Side-chain swaps in an antibody Fv modelled against a DUF559 protein

The target is a DUF559 domain-containing protein from Bacteroidota: MRRKIIPYNSYLKKYAKKLRKTMTFSEVRLWNELKNGQMMGYDFDRQRMIGKYIVDFYCKDLKLALEVDGITHLEEQVAVRDSIRQKELESTGVSFLRFDALLIINKVELPLREIEEWIQLFEQKNGVGEFVKRKRLALEKRRLGKG

The starting Fv, numbered sequentially along each chain: VH: EVQLVQSGAEVKKPGASVKVSCKASGYFKIFLHFYWVRQAPGQGLEWIGEINARSGTTNFNEKFKSRATLTVDTSTSTAYLELSSLRSEDTAVYYCARPLYLSYWGQGTLVTVSS VL: DIQMTQSPSSLSASVGDRVTITCKASQNIISILAWFQQKPGKAPKGLIRSATTLQSGVPSRFSGSGSGTDFTLTISSLQPEDFATYYCQQSYDTPWTFGQGTKVEIK

Backbone model:
Amino acid sequence: MRRKIIPYNSYLKKYAKKLRKTMTFSEVRLWNELKNGQMMGYDFDRQRMIGKYIVDFYCKDLKLALEVDGITHLEEQVAVRDSIRQKELESTGVSFLRFDALLIINKVELPLREIEEWIQLFEQKNGVGEFVKRKRLALEKRRLGKG
Amino acid sequence: EVQLVQSGAEVKKPGASVKVSCKASGYFKIFLHFYWVRQAPGQGLEWIGEINARSGTTNFNEKFKSRATLTVDTSTSTAYLELSSLRSEDTAVYYCARPLYLSYWGQGTLVTVSS
Amino acid sequence: DIQMTQSPSSLSASVGDRVTITCKASQNIISILAWFQQKPGKAPKGLIRSATTLQSGVPSRFSGSGSGTDFTLTISSLQPEDFATYYCQQSYDTPWTFGQGTKVEIK
Repeated sequence: MRRKIIPYNSYLKKYAKKLRKTMTFSEVRLWNELKNGQMMGYDFDRQRMIGKYIVDFYCKDLKLALEVDGITHLEEQVAVRDSIRQKELESTGVSFLRFDALLIINKVELPLREIEEWIQLFEQKNGVGEFVKRKRLALEKRRLGKG
Repeated sequence: EVQLVQSGAEVKKPGASVKVSCKASGYFKIFLHFYWVRQAPGQGLEWIGEINARSGTTNFNEKFKSRATLTVDTSTSTAYLELSSLRSEDTAVYYCARPLYLSYWGQGTLVTVSS
Repeated sequence: DIQMTQSPSSLSASVGDRVTITCKASQNIISILAWFQQKPGKAPKGLIRSATTLQSGVPSRFSGSGSGTDFTLTISSLQPEDFATYYCQQSYDTPWTFGQGTKVEIK
């Protein structure tokens, strides 16, 4: 069987599009809290391609990947592949936060607190971009004014 | 570096109130959450409650809910715990803290309640 | 309320010993457990978050394990500065609750 060589980027784009259509319940629940800059004004992408891998959620401005570990993560072969993948991506400067899918389902506010605290530490070290400052101020005005 | 600096020790009579301050210093202007813990002499740690500095939302240990007030002044990055109707069993060191990744604790404030 | 029960309440150990402290939650807290160290006259210091993750600046001789209801703090080779009281704490559900503490003393 002859395999046609396609550049990794174009192949992964098609695969990532399929994954976004089939997000699990826990991933949907987390996405609903991240979308539209809701996480402190930062934009997260779903099923983002980075190198030869796809991560569940990624914010480019933070170089932060978020992963939801479901039951398939318990399989030994899956866990080994995930460890290798994460180590390769971390070597390029990507940081990871991983969450148990049951935690997302039952107590999504706890993962959100952890993400917020990680971002606060990042901002202490690196500062806050002007676009993020404006977006965050707009989010705060809506919360205080209910508008 | 972030520091949490608390107000000084206080001596109070039963029935009085106390207000403990916790000022965040360093590059952080806004903390999302502060929580308050106390420790009676020779005893373990007891969570009093928490406040979201952005929304003002609070959660309390039910034991303290009727007597405790948590506030934040975001312009000064200062959190406050006010505890009313003090009793001798309220004698303790009171700590403010940040949860999780930023596990910072204030130096503590001794509140002594005696006749 | 979620009860946190530590074992033992105290122990005596020598420098270089492997020390194990356990913490049991009265209900499933998944992995939302922290470990703290407290020396006399000092505020507590965070060691471990989310059951297994070392806080920044904490020596690698400290490790945490467990999930669900049963958790363990291990000190692989006890050092003189490790003689302190250790607390576990859950932040899965309010009120946040602490274990009663484990005092680690010089033998």

All structures and outcomes here are computed predictions, and none has been confirmed by experiment.

What does light-chain R49→N do? The variant ranks about level with the parent sequence, which is retained. This framework arginine forms a salt bridge with target E114, whereas the short, neutral asparagine makes no lasting contact. Meanwhile, heavy-chain Y27 and F28 gain packing against target Q124 and L121, respectively, which may offset the loss.

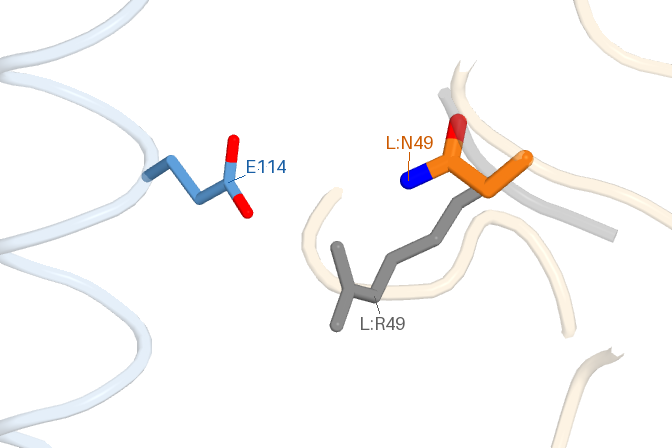
Light-chain R49→N near target E114, with the old side chain gray, the new one orange and target residues blue. Throughout, dashed lines are the polar contacts of just the one model drawn; only those that persist from model to model count as bonds in the text.

What happens with heavy-chain L102→F? The swap is predicted to be tolerated, without a gain, and is not kept. The CDR-H3 leucine rests against target L121, while the larger phenylalanine finds no consistent partner. That hydrophobic contact appears dispensable.

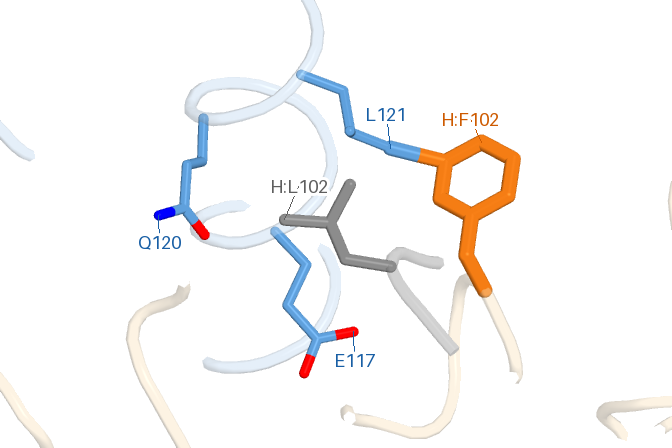
Heavy-chain L102→F with target E117, Q120 and L121.

How do light-chain Y92→F and W96→Q fare together? The modelled interface deteriorates. In CDR-L3, phenylalanine lies against target L103 and K107 as tyrosine did, and glutamine grazes target R113 as tryptophan did. Heavy-chain H33 even gains a hydrogen bond to R113. These contacts do not explain the decline, and either swap could be responsible, so both are dropped.

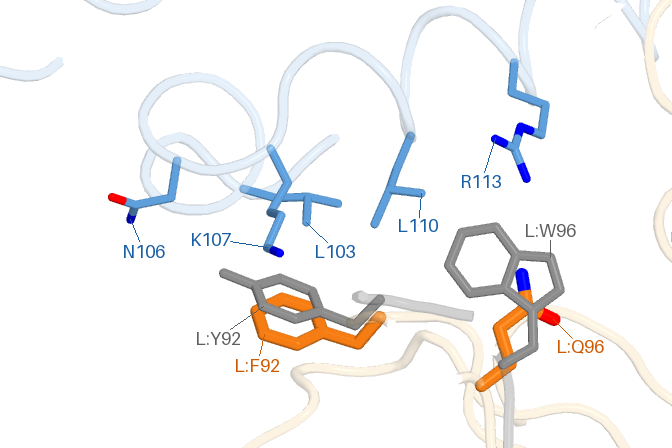
Light-chain Y92→F and W96→Q with target L103, N106, K107, L110 and R113.

What comes of pairing heavy-chain Y104→I with light-chain S50→N? The ranking hardly moves, and the parent sequence stays. Neither residue at heavy-chain 104 holds a target contact. In CDR-L2, asparagine hydrogen-bonds to target E114, which serine only brushed. Possibly balancing this, heavy-chain R54 loses its salt bridge to target E140, and heavy-chain L100 its packing on target E117.

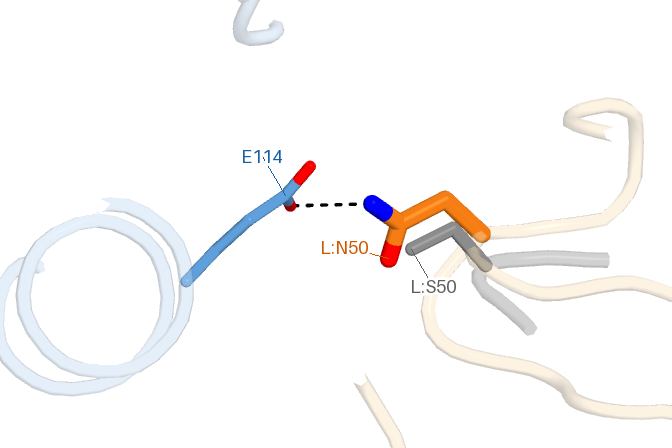
Light-chain S50→N beside target E114.

And heavy-chain R54→I combined with light-chain Y92→F? This variant is expected to be a much weaker binder and is discarded. In the parent sequence, R54 of CDR-H2 pairs with target E140, though it also sits near the like charge of target R143. The variant cannot be placed reliably, so its contacts are unknown. Isoleucine removes a charge and phenylalanine a hydroxyl, but their effects cannot be separated.

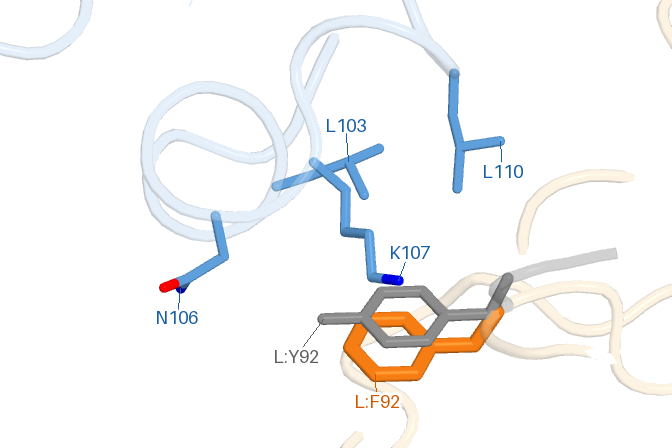
Light-chain Y92→F with target L103, N106, K107 and L110.

What about light-chain I30→T? It ranks lower, so isoleucine stays. This CDR-L1 residue nestles against target D100, L102 and L103, whereas threonine only skims L103. The smaller, more polar side chain probably covers the leucines poorly. Heavy-chain Y27 gains a hydrogen bond to the backbone of target E123 and packing on target V128, but these do not compensate.

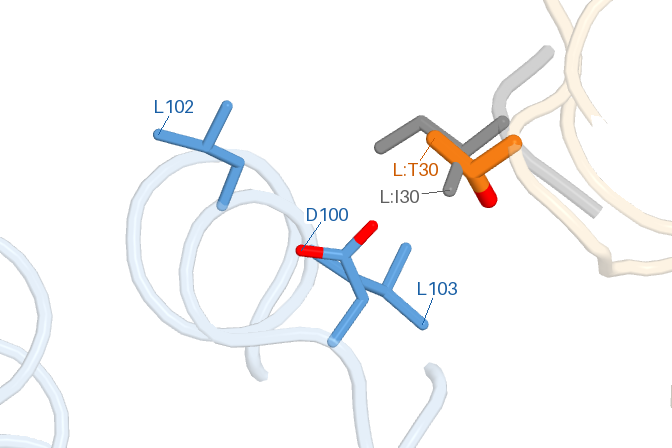
Light-chain I30→T with target D100, L102 and L103.

Where do heavy-chain E50→D and light-chain Y92→S lead? The pair is predicted to be severely damaging and is not adopted. E50 in CDR-H2 forms a salt bridge with target R113, and Y92 covers target L103 and K107. Aspartate keeps the charge with less reach, while serine gives up the ring. Either could matter, and no dependable pose emerges to distinguish them.

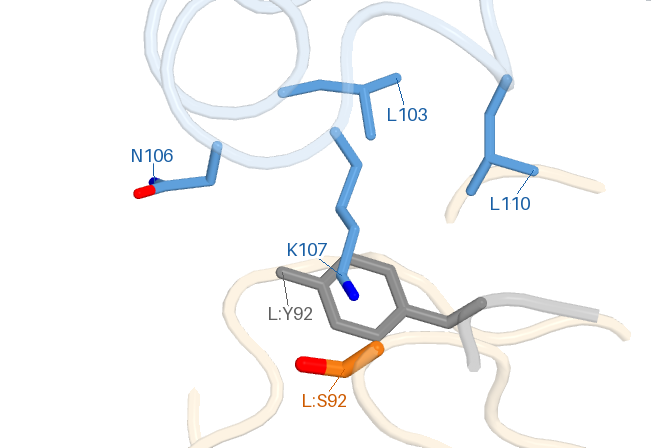
Light-chain Y92→S with target L103, N106, K107 and L110.

What follows from heavy-chain P99→W with light-chain S91→T? The modelled interface is essentially as good as before, and neither swap is carried forward. Tryptophan in CDR-H3 reaches target E117, where proline had no stable contact, and threonine, like serine, just grazes target L110. Heavy-chain F28 comes away from target Q124, so one contact may simply be traded for another.

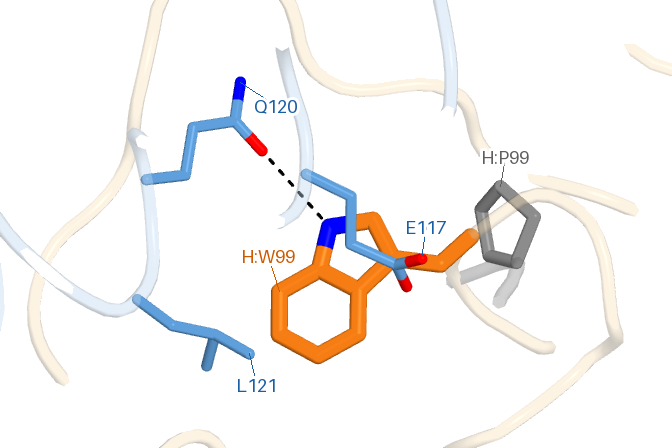
Heavy-chain P99→W with target E117, Q120 and L121.

What does heavy-chain E50→W do alone? The variant ranks far lower, with no trustworthy pose, and glutamate stays. A bulky neutral ring cannot reproduce the salt bridge to target R113 and may also crowd the site. Because this is a single swap, it shows that the position is sensitive in its own right.

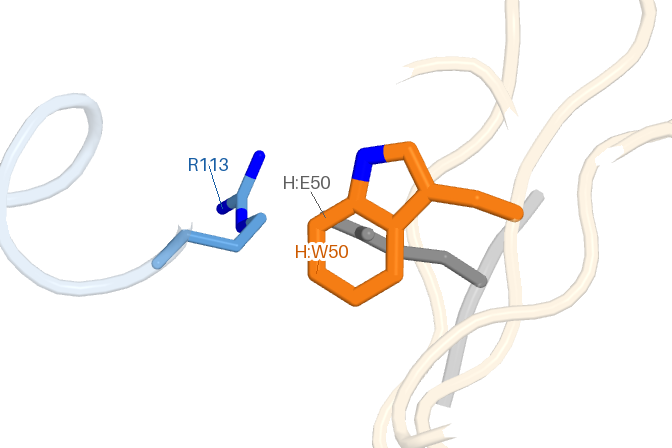
Heavy-chain E50→W near target R113.

How does light-chain Y92→R fare by itself? A much weaker binder is expected, and the parent sequence stands. The complex is too uncertain to read new contacts from. Arginine would put a positive charge where the tyrosine ring meets target L103 and K107, plausibly suiting neither the hydrophobic leucine nor the positive lysine.

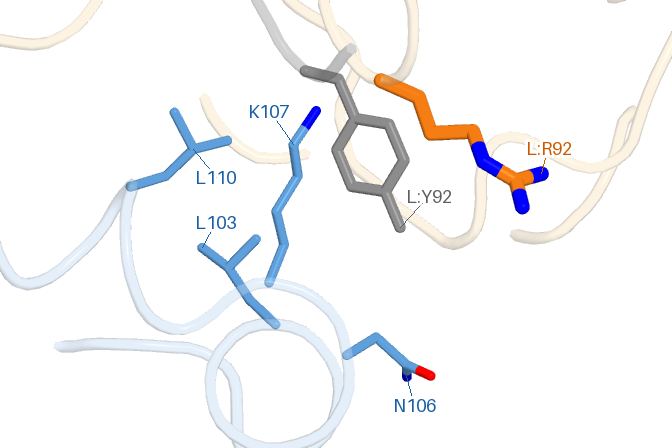
Light-chain Y92→R with target L103, N106, K107 and L110.

What if light-chain I32→H accompanies light-chain Y92→M? The modelled interface deteriorates sharply, and both are set aside. I32 in CDR-L1 lies against target L103 and L110, on the patch that Y92 also touches. A polar ring and a flexible chain may fit this surface less well, but the variant has no convincing pose, and neither swap can be singled out.

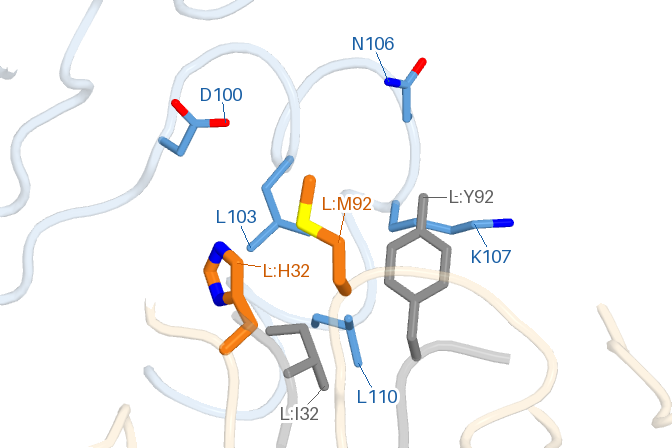
Light-chain I32→H and Y92→M with target D100, L103, N106, K107 and L110.

What is the effect of heavy-chain L32→K? The modelled interface improves, and this variant becomes the parent sequence. The CDR-H1 leucine only brushed target Q120, whereas lysine lies along target E116 and forms a salt bridge with it. Giving that acid a partner is a likely reason for the gain, although the whole pose also shifts.

In the new arrangement, heavy-chain Y27, I30 and F31 gain packing on target Q124, Q120 and E117, respectively, while heavy-chain F28 leaves Q124. Heavy-chain R54 loses both its bridge to target E140 and its proximity to target R143, which suggests that the bridge is not essential.

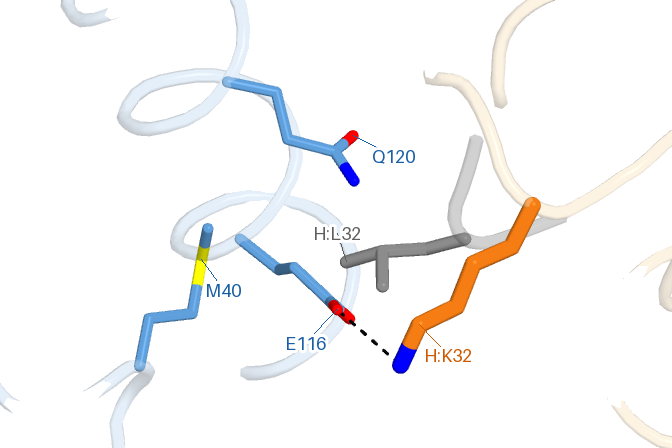
Heavy-chain L32→K with target M40, E116 and Q120.

On this background, what do heavy-chain P99→L and light-chain I32→Q do? Together they are predicted to be advantageous, and both join K32 in the parent sequence. In the shifted pose, proline already touches target E117, and leucine keeps that contact. Light-chain I32 now reaches only target L103, while the longer glutamine spans L103 and L110, a reminder that polar side chains can pack too.

Heavy-chain L100 also gains contact with target L110, as heavy-chain F31 leaves target E117. Better coverage of L110 may explain the result, but neither swap is tested alone.

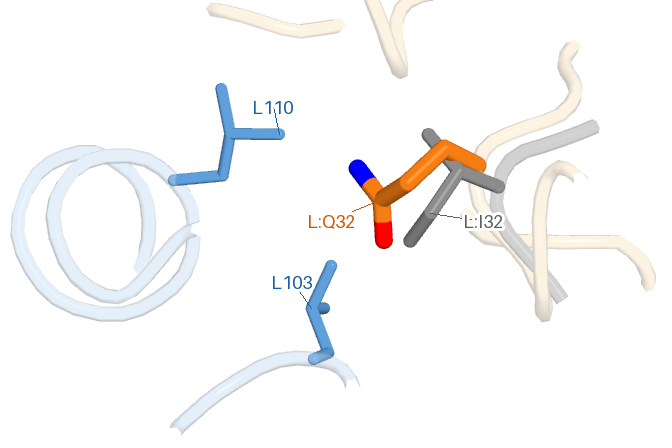
Light-chain I32→Q with target L103 and L110.

How does heavy-chain L102→T compare? It ranks about the same and is not taken up. Leucine here no longer has a regular target contact, whereas threonine touches target L121. Heavy-chain Y101 exchanges a hydrogen bond to target E114 for one from its backbone to target E117, and heavy-chain L100 loses target L110. As with phenylalanine earlier, the position seems permissive.

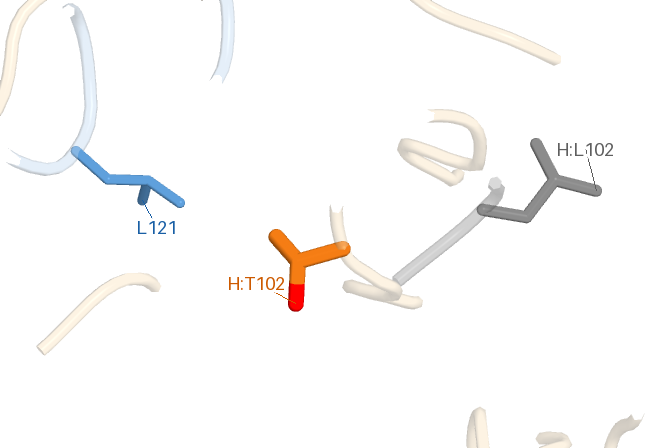
Heavy-chain L102→T near target L121, with the old binder laid onto the new pose.

What happens with heavy-chain E50→P? The swap is predicted to be damaging, so glutamate remains. Proline makes no sustained target contact, the salt bridge to target R113 disappears, and heavy-chain L100 slips off target L110. Proline may also strain the backbone, but the results at this position are all consistent with a need for an acid that reaches R113.

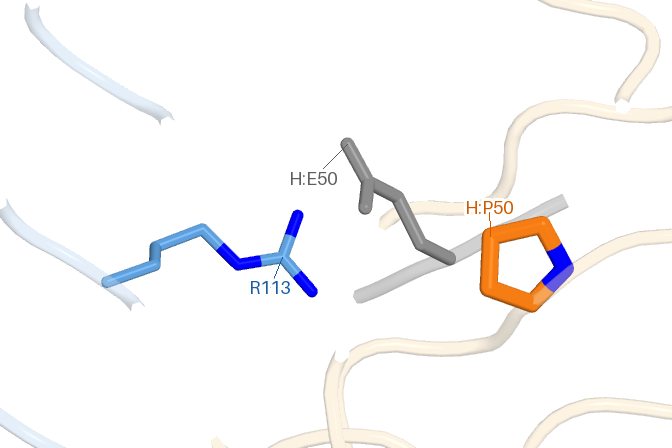
Heavy-chain E50→P near target R113.

The best design overall carries heavy-chain L32→K and P99→L with light-chain I32→Q. It ranks far higher than the start, and its interface is predicted with moderate confidence.

Its sequence is: VH: EVQLVQSGAEVKKPGASVKVSCKASGYFKIFKHFYWVRQAPGQGLEWIGEINARSGTTNFNEKFKSRATLTVDTSTSTAYLELSSLRSEDTAVYYCARLLYLSYWGQGTLVTVSS VL: DIQMTQSPSSLSASVGDRVTITCKASQNIISQLAWFQQKPGKAPKGLIRSATTLQSGVPSRFSGSGSGTDFTLTISSLQPEDFATYYCQQSYDTPWTFGQGTKVEIK

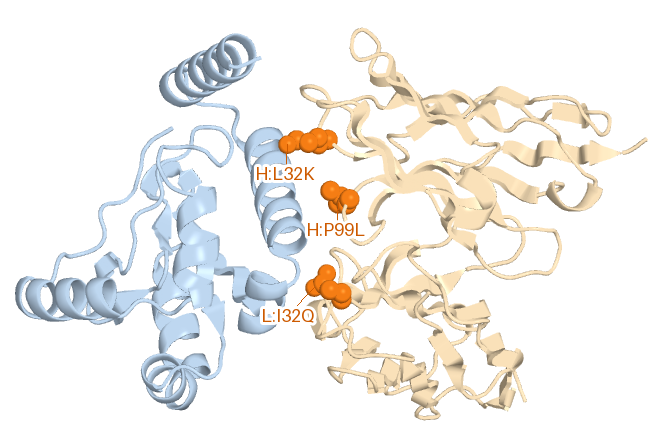
The whole final complex, with the target pale blue, the binder pale orange and side chains that differ from the start as orange spheres.

So what does this target want from a binder? The predictions favor complementary charges along its helical face, most clearly glutamate at heavy-chain 50 for target R113 and lysine at heavy-chain 32 for target E116. Heavy-chain H33 and Y35 also engage R113. Light-chain D93 pairs with target K107, though it is never varied, while the bridge from light-chain R49 to target E114 appears optional.

They also favor close packing over target L102, L103 and L110, supplied by hydrophobic isoleucine at light-chain 30, tyrosine at light-chain 92 and leucine at heavy-chain 100. Glutamine at light-chain 32 and leucine at heavy-chain 99, against target E117, are supported as a pair. Heavy-chain Y27, I30 and F31 cover the target stretch from Q120 to Q124, and heavy-chain 102 leaves room for variation.

The modelled results argue against removing the acid at heavy-chain 50, putting a small polar residue at light-chain 30, or placing a positive charge at light-chain 92. Every variant that replaces that tyrosine ranks lower, although only arginine is tested in isolation.